# A helical minibinder against a DUF4240 domain-containing protein

An aspartate held by two binder arginines at once marks the site considered here, on a DUF4240 domain-containing protein from Bacillales. All structures are models, and whether a change strengthens, weakens or maintains binding is decided by computation, not measurement.

Target sequence, possibly one domain of the protein: METEVLYYKKFERKVLAIDYIEWASTMLQNGISTHYLNMLASLTEPLNIFEVEEYFNRAWYELNITGPSYDESAKHYVRYLLSQIVDDPRIAIENANEVYTIVRDHFFNEEHDRWYAISEMIDDFLYGDNRDNINRSSLNQVIVQVSKQHLKTK

Starting binder sequence: SEEEKRRLLREYEEELARILAEYLRQLAEAGGGASGEVLEQIRKKYIKAQRKAEREYYAALQKA

Modelled complex:
């Protein structure tokens, strides 16, 4: 789990104890090692959120870096959601709805009209006239293609 | 401007009220014996209208 993705979950008050451990593991895999990163990555179930957050705070201090802003975190979290769509199109509708909300709320204007249109297509499918299962598959593929195009931009 | 944002909010709230009124009208027209399928279609139309109004409100706010 990338630092910005972890921080978005923290800003949204949705971070889980396991998210910190996955973050620490990713930092170690990327060649960044500290005492408390190793301690955090070594924790196993059952997890104590107070212990996990204490080790995170100490690891963060060891790293001596500036945390990402809310908007920076949101931008990376959008890309994380899009990568999940490409890897598993079955979650395309759920993730695309979340992407639209984030793009809207964080004023990512270059992407707004694209995801506004996708949000309309999803609503037409879910809440419009009855449609067969071919419509779901076609919609998922449209969302995958839009996700790939978005991921090609910086 | 703050005045334009207040106007957009009032318009959004009025639209939500119209959407609710139409939903309640459709429930009343369907009656207490309506099938689950009929009630589901009435609910889907209501949800779609709410989500459309929300998208339009936030799009207008971005331009305000």
């Amino acid at each position: 789990m990338e630092t910005e993705v972890l921080y978005y979950k923290k800003f949204e008050r949705k971070v889980l104890a396991i998210d910190y451990i996955e973050w620490a593991s990713t930092m170690l895999q990327n060649g960044i090692s500290t005492h408390y990163l190793n301690m955090l990555a070594s924790l196993t179930e059952p997890l104590n959120i107070f212990e996990v957050e204490e080790y995170f705070n100490r690891a963060w201090y060891e790293l001596n870096i500036t945390g990402p802003s809310y908007d920076e975190s949101a931008k990376h979290y959008v890309r994380y959601l899009l990568s999940q769509i490409v890897d598993d199109p079955r979650i395309a509708i759920e993730n695309a709805n979340e992407v639209y909300t984030i793009v809207r709320d964080h004023f990512f204007n270059e992407e707004h009209d694209r995801w506004y249109a996708i949000s309309e297509m999803i609503d037409d499918f879910l809440y419009g006239d009855n449609r067969d299962n071919i419509n779901r598959s076609s919609l998922n593929q449209v969302i995958v293609q839009v996700s790939k195009q978005h991921l090609k931009t910086k | 401007s703050e005045e334009e944002k207040r106007r957009l909010l009032r318009e959004y709230e009025e639209e939500l009220a119209r959407i609710l009124a139409e939903y309640l009208r459709q429930l009343a027209e369907a009656g207490g014996g309506a099938s689950g399928e009929v009630l589901e279609q009435i609910r889907k139309k209501y949800i779609k209208a709410q989500r459309k109004a929300e998208r339009e409100y936030y799009a207008a706010l971005q331009k305000a």

The aspartate is target Asp123, and its partners are Arg51 and Arg55 on the binder's second helix. To one side, binder Lys44, Ile47 and Lys48 gather around target Tyr127. To the other, binder Glu54 and Tyr58 meet target Arg104, and binder Gln62 reaches target Phe107 and His112. The binder has 64 residues, so all higher numbers belong to the target. Each step alters the incumbent, the best design so far.

## The centre of the site, from Asp123 to Arg104

If R51E and E54D are made in step 1, the binder is predicted to bind worse. Arg51 forms a salt bridge with target Asp123, hydrogen-bonds to Asn97 and lies against Tyr127, while Glu54 pairs with target Arg104. The variant cannot be placed reliably, but glutamate would plausibly repel Asp123, and the shorter aspartate may fall short of Arg104.

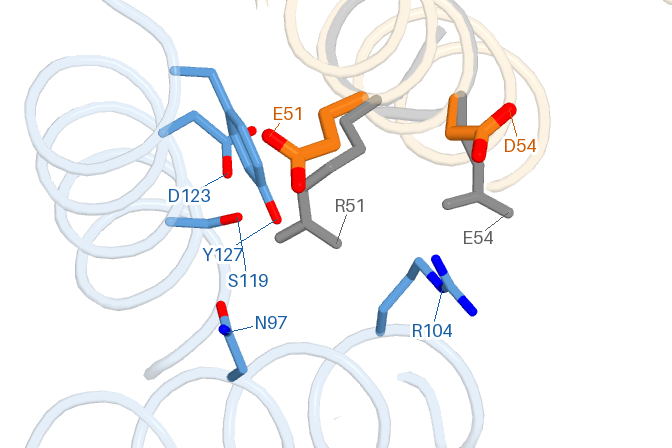
R51E and E54D overlaid on the incumbent's pose near target Asn97, Arg104, Asp123 and Tyr127, with old side chains gray, new ones orange and target residues blue. The close-ups each come from a single predicted structure, whose polar contacts are dashed; the text counts only contacts that most of the models share.

Step 2 combines R55F and A59I, and predicted affinity is severely compromised. Arg55 rests against target Tyr100, Tyr116 and Glu120, hydrogen-bonds to Ser119 and pairs with Asp123, whereas Ala59 only grazes His112 and Tyr116. No dependable complex emerges. Phenylalanine cannot supply arginine's polar bonds, and isoleucine may crowd the interface.

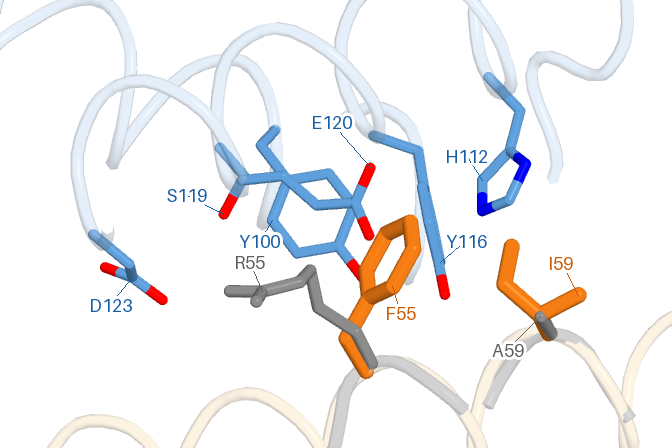
R55F and A59I overlaid on the incumbent's pose near target Tyr100, His112, Tyr116 and Asp123.

Against the incumbent, K44M and E54Y in step 3 are predicted to leave a far poorer binder. Its position on the target is uncertain. Methionine could in principle mimic the contact of Lys44 with target Tyr127, so losing the charge opposite Arg104 is an attractive explanation, though an unisolated one.

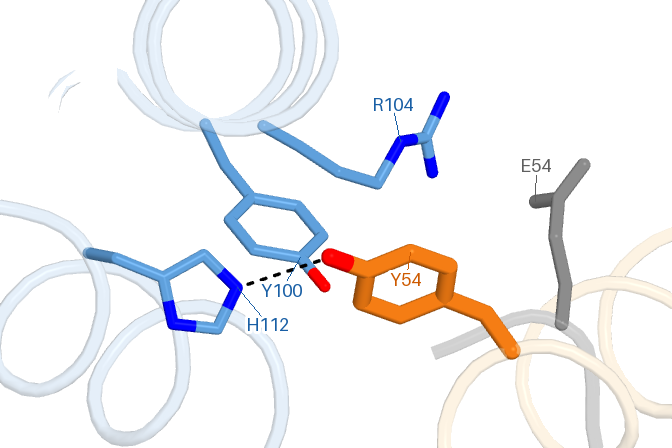
E54Y with target Tyr100, Arg104 and His112.

In step 4, R51W and E56V produce much looser computed binding. Glu56 only brushes target Tyr116, which directs suspicion to position 51, where a bulky, neutral indole cannot replace the salt bridge to Asp123. The model is too uncertain to confirm this.

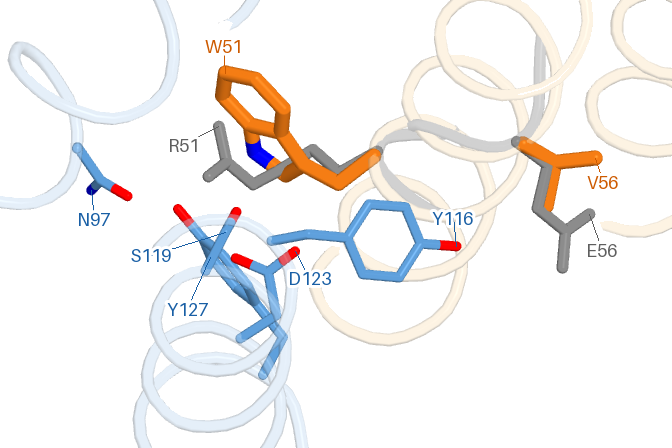
R51W and E56V overlaid on the incumbent's pose near target Asn97, Tyr116, Asp123 and Tyr127.

If K44R and R55I are made in step 5, the binder is expected to bind far worse. The new contacts are unresolved. The first change keeps a long cation beside target Tyr127, while the second puts a short, branched hydrocarbon opposite Ser119 and Asp123, probably the greater loss.

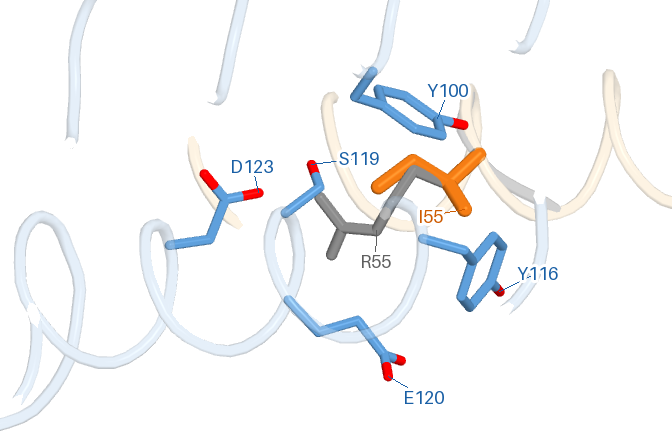
R55I overlaid on the incumbent's pose near target Tyr100, Tyr116, Ser119 and Asp123.

For E54M and A59D, step 6, predicted affinity is heavily compromised. Methionine cannot form the salt bridge to target Arg104, and an aspartate near Tyr116 may lose water without gaining a partner. With no trustworthy placement, either could be responsible, and the starting design remains the incumbent.

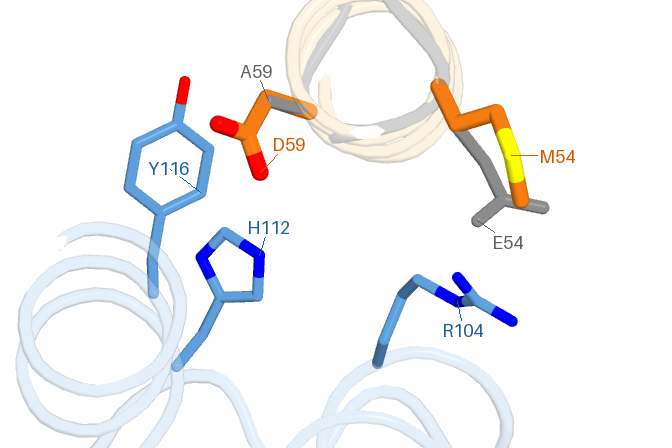
E54M and A59D overlaid on the incumbent's pose near target Arg104, His112 and Tyr116.

## The two ends, at Tyr127 and His112

Against the incumbent, K48Y and Q62F in step 7 are predicted to make a far better binder. Tyr48 gives up lysine's salt bridge to target Asp124 but spreads across Asp123, Asp124, Tyr127 and Gly128. Phe62 loses glutamine's hydrogen bond to target His112, still touches that residue and Phe107, and adds Arg104 and Asn109. Broad ring contacts seem to outweigh the lost polar bonds, although the two contributions cannot be separated here. Both changes are carried forward.

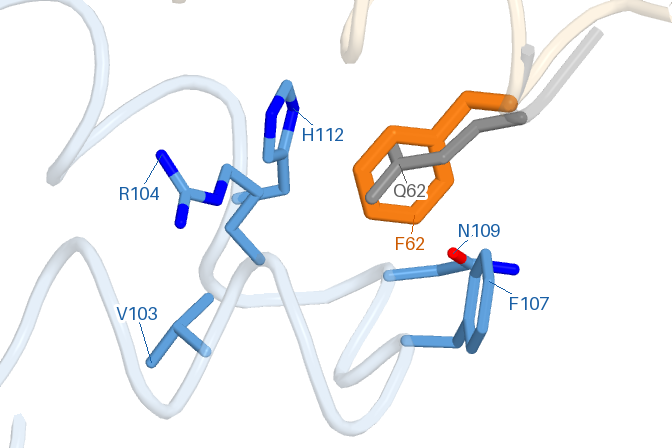
Q62F with target Arg104, Phe107, Asn109 and His112.

Step 8 brings R51G, E56D and F62P, which produce much looser modelled binding. Glycine removes the side chain serving target Asn97 and Asp123, and proline removes the ring beside Phe107, while the peripheral position 56 keeps its charge. No reliable arrangement is found, perhaps also because glycine and proline destabilize helices.

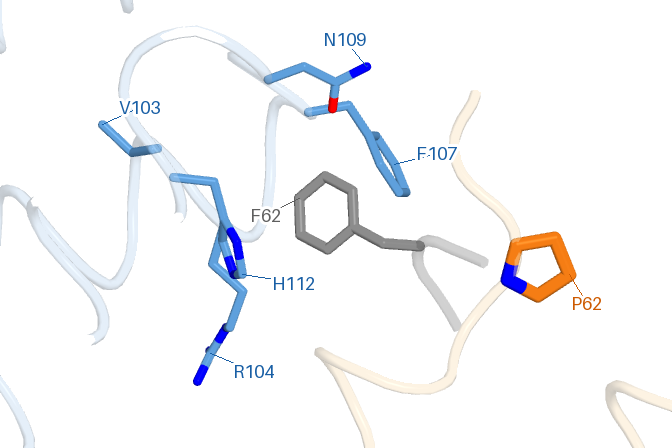
F62P overlaid on the incumbent's pose near target Phe107, Asn109 and His112.

If Q50K and F62R are made in step 9, the binder is predicted to bind better. Arg62 gives up the ring's contacts with target Arg104 and Phe107, stays against His112 and gains a hydrogen bond to Asn109. A long hydrogen-bond donor may suit this partly polar edge. Position 50 has no persistent target contact before or after, though added positive charge could favor an acidic target from a distance. Both changes join the incumbent.

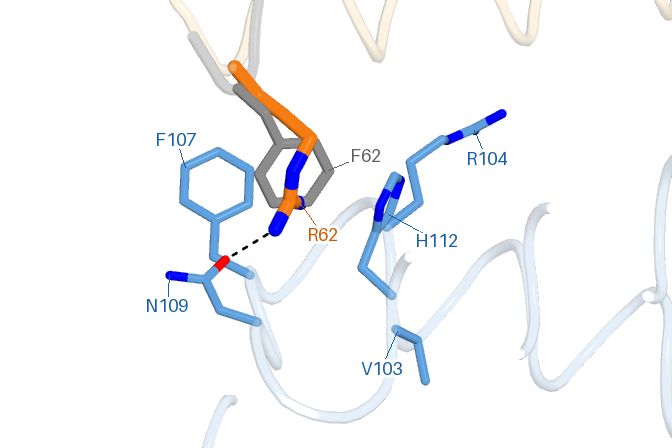
F62R with target Arg104, Phe107, Asn109 and His112.

With K44V and Y48K in step 10, predicted affinity is sharply compromised. Val44 still touches target Tyr127, and binder Arg62 gains some contact with Asn109. Lys48 keeps Tyr127 and recovers the Asp124 salt bridge, but loses tyrosine's contacts with Asp123 and Gly128. Together with step 7, this suggests that coverage matters more than charge pairing at position 48, though valine, a poor helix former, may share the blame.

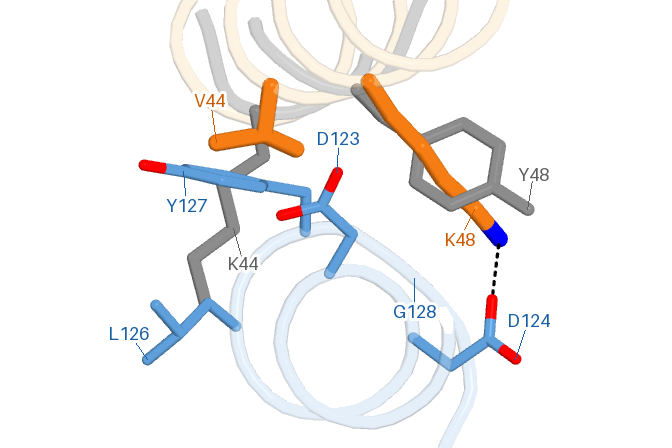
Y48K and K44V with target Asp123, Asp124, Tyr127 and Gly128.

## The flanks, along Arg104 and Tyr127

Against the incumbent, L20E, Q26R and Y58F in step 11 are predicted to give a better binder. Positions 20 and 26, on the binder's first helix, make no lasting target contact in either form. Phe58 lies against target Arg104 as tyrosine does, so the hydroxyl appears dispensable. The contacts do not explain the gain, and all three changes are kept.

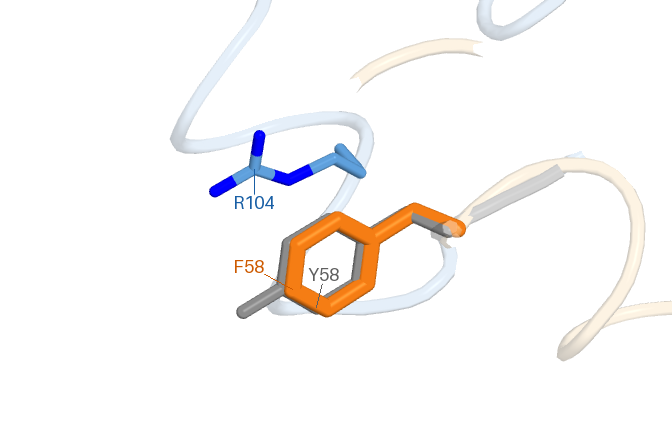
Y58F with target Arg104.

In step 12, K45A, I47V and E54N produce far looser computed binding. Lys45 only skims target Tyr127, whereas Ile47 rests on it. The variant's placement is doubtful, but smaller side chains probably cover that ring less well, and neutral asparagine cannot keep the salt bridge to Arg104.

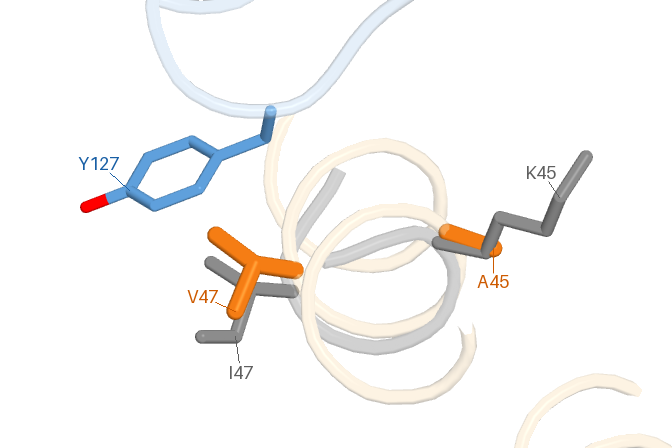
I47V and K45A overlaid on the incumbent's pose near target Tyr127.

If K44F, F58I and R62E are made in step 13, the binder is expected to bind far worse. The changes replace a flexible chain beside target Tyr127, remove the ring against Arg104 and reverse the charge near Asn109 and His112. Without a credible model of the complex, the loss cannot be apportioned.

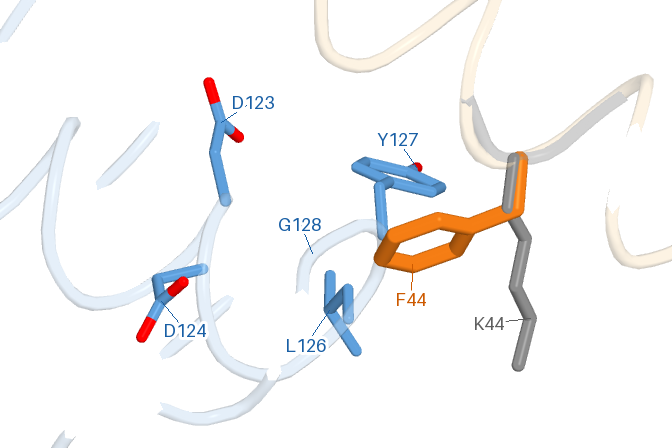
K44F overlaid on the incumbent's pose near target Leu126, Tyr127 and Gly128.

## The acidic helix around Ser119 and Asp123

For K44L and R51Y, step 14, predicted affinity is greatly compromised. The new contacts cannot be assigned. Both replacements might lie against target Tyr127, but tyrosine, like tryptophan in step 4, offers Asp123 no positive charge.

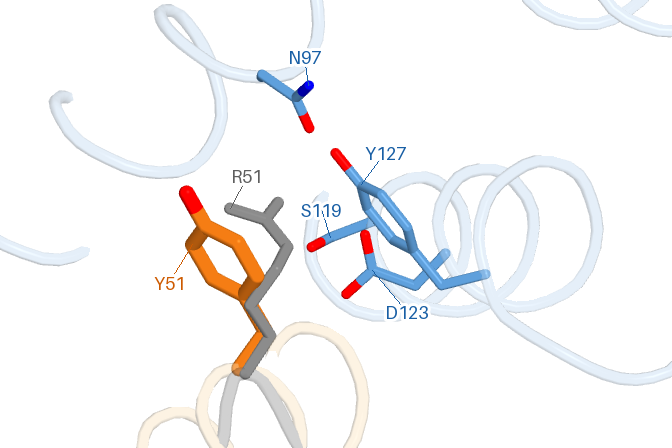
R51Y overlaid on the incumbent's pose near target Asn97, Asp123 and Tyr127.

Against the incumbent, E20L, R55K and F58Y in step 15 are predicted to leave a much poorer binder. Yet Lys55 still touches target Tyr100 and Tyr116, hydrogen-bonds to the side chain and backbone of Ser119, and pairs with Glu120 and Asp123. Binder Lys52 gains a salt bridge to Glu120, Tyr58 stays on Arg104, and Leu20 has no stable target contact. These contacts do not account for the loss. Arginine's flat guanidinium may fit among the tyrosines better than lysine's amine, but the step also reverses two changes from step 11.

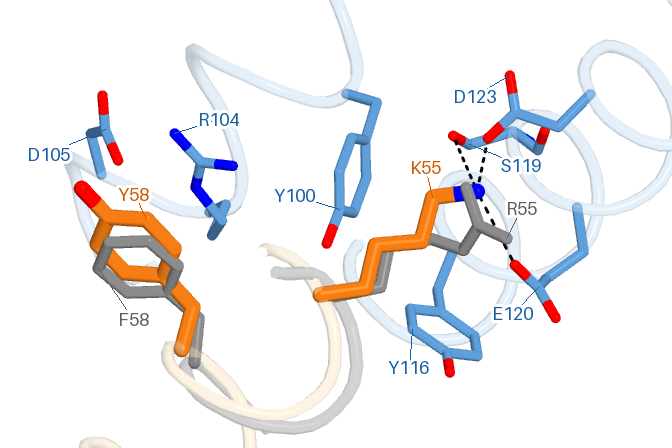
R55K and F58Y with target Tyr100, Arg104, Tyr116, Ser119, Glu120 and Asp123.

## The loop edges at Gly128 and Phe107

Step 16 introduces Y48S, A59I and R62Y, producing much looser modelled binding. The geometry is unsettled, but serine is probably too small to cover target Asp123, Asp124, Tyr127 and Gly128. Isoleucine also adds bulk near Tyr116, and tyrosine may not reproduce the hydrogen bond from Arg62 to Asn109.

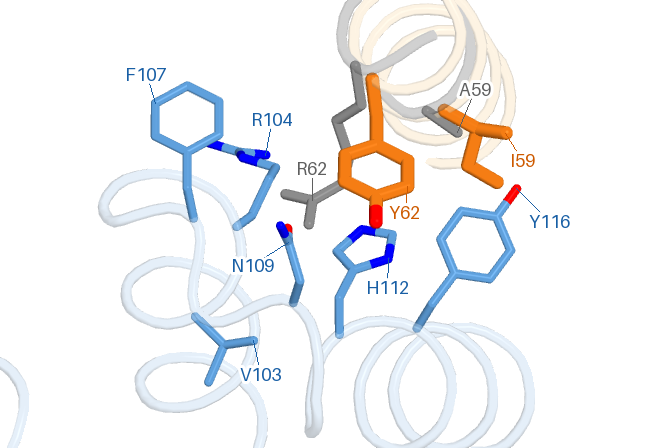
R62Y and A59I overlaid on the incumbent's pose near target Phe107, Asn109, His112 and Tyr116.

If Y48Q and R55Q are made in step 17, the binder is predicted to bind far worse. No convincing complex results. Glutamine can form hydrogen bonds, but it supplies neither a ring against target Tyr127 nor a charge opposite Asp123, and both losses plausibly matter.

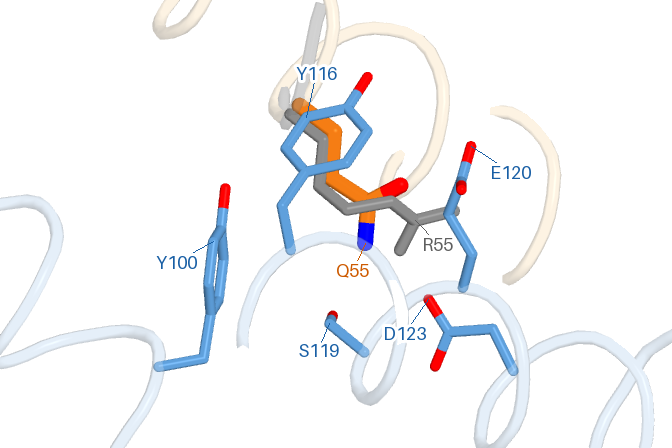
R55Q overlaid on the incumbent's pose near target Tyr100, Tyr116, Ser119 and Asp123.

With K44I and R62Y in step 18, predicted affinity is compromised. Ile44 keeps the contact with target Tyr127, and binder Arg55 gains packing against Asp123. Tyr62 touches Phe107 and His112 but lacks the hydrogen bond to Asn109. This echoes step 9 in suggesting that arginine suits position 62 better than a ring, although neither step isolates it.

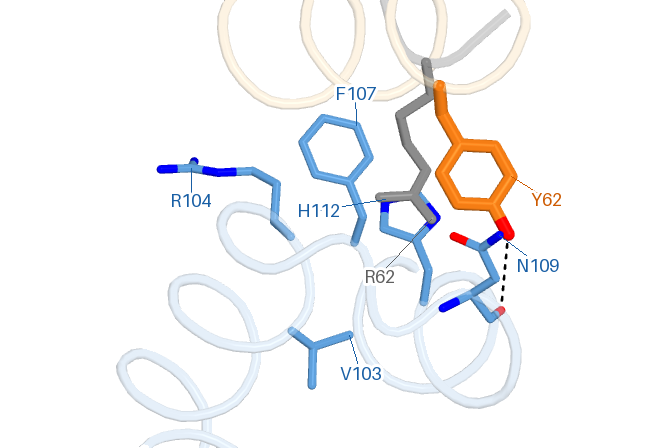
R62Y with target Phe107, Asn109 and His112.

Against the incumbent, K44I, E54N and R62K in step 19 are predicted to leave a far poorer binder. Its contacts are indeterminate. K44I is shared with the milder loss in step 18, so the extra cost probably comes from neutralizing the partner of target Arg104, from lysine's shorter reach toward Asn109, or from both.

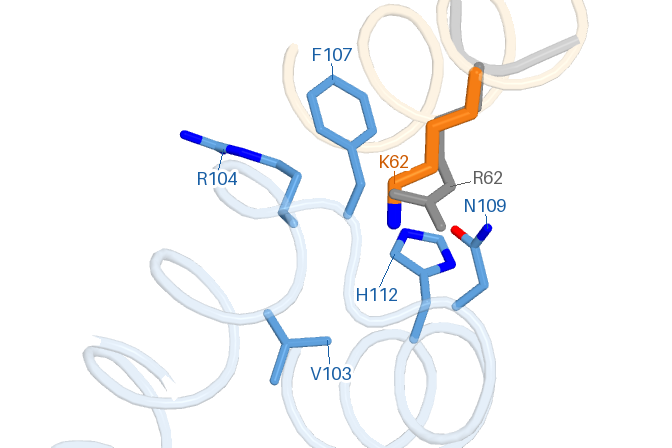
R62K overlaid on the incumbent's pose near target Arg104, Asn109 and His112.

## The interface as a whole

The best design is the incumbent from step 11, which carries L20E, Q26R, K48Y, Q50K, Y58F and Q62R. Its interface is modelled with confidence, and it is predicted to bind far better than the starting design.

Final binder sequence: SEEEKRRLLREYEEELARIEAEYLRRLAEAGGGASGEVLEQIRKKYIYAKRKAEREYFAALRKA

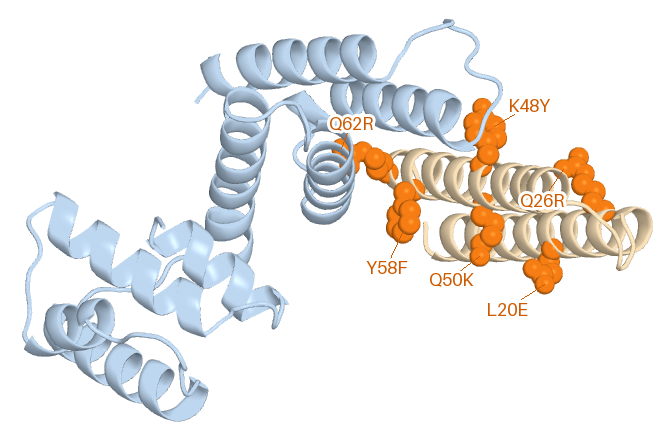
The final complex, with the target pale blue, the binder pale orange and side chains that differ from the start as orange spheres.

The predictions favor a helix with a charged centre: Arg51 and Arg55 converging on target Asp123, and Glu54 facing target Arg104. Every variant altering one of these three fares worse, even with lysine at 55 or aspartate at 54, although each also carries other changes. Around this centre, they favor a broad ring at 48 over target Tyr127 and Gly128, with Lys44 and Ile47 retained alongside, an aromatic at 58 against Arg104, and arginine at 62 reaching Asn109 and His112.

They disfavor neutralizing or reversing the central charges and trading Tyr48 for a small or flexible polar residue. On thinner evidence, they also argue against enlarging Ala59 or placing glycine or proline in the binding helix.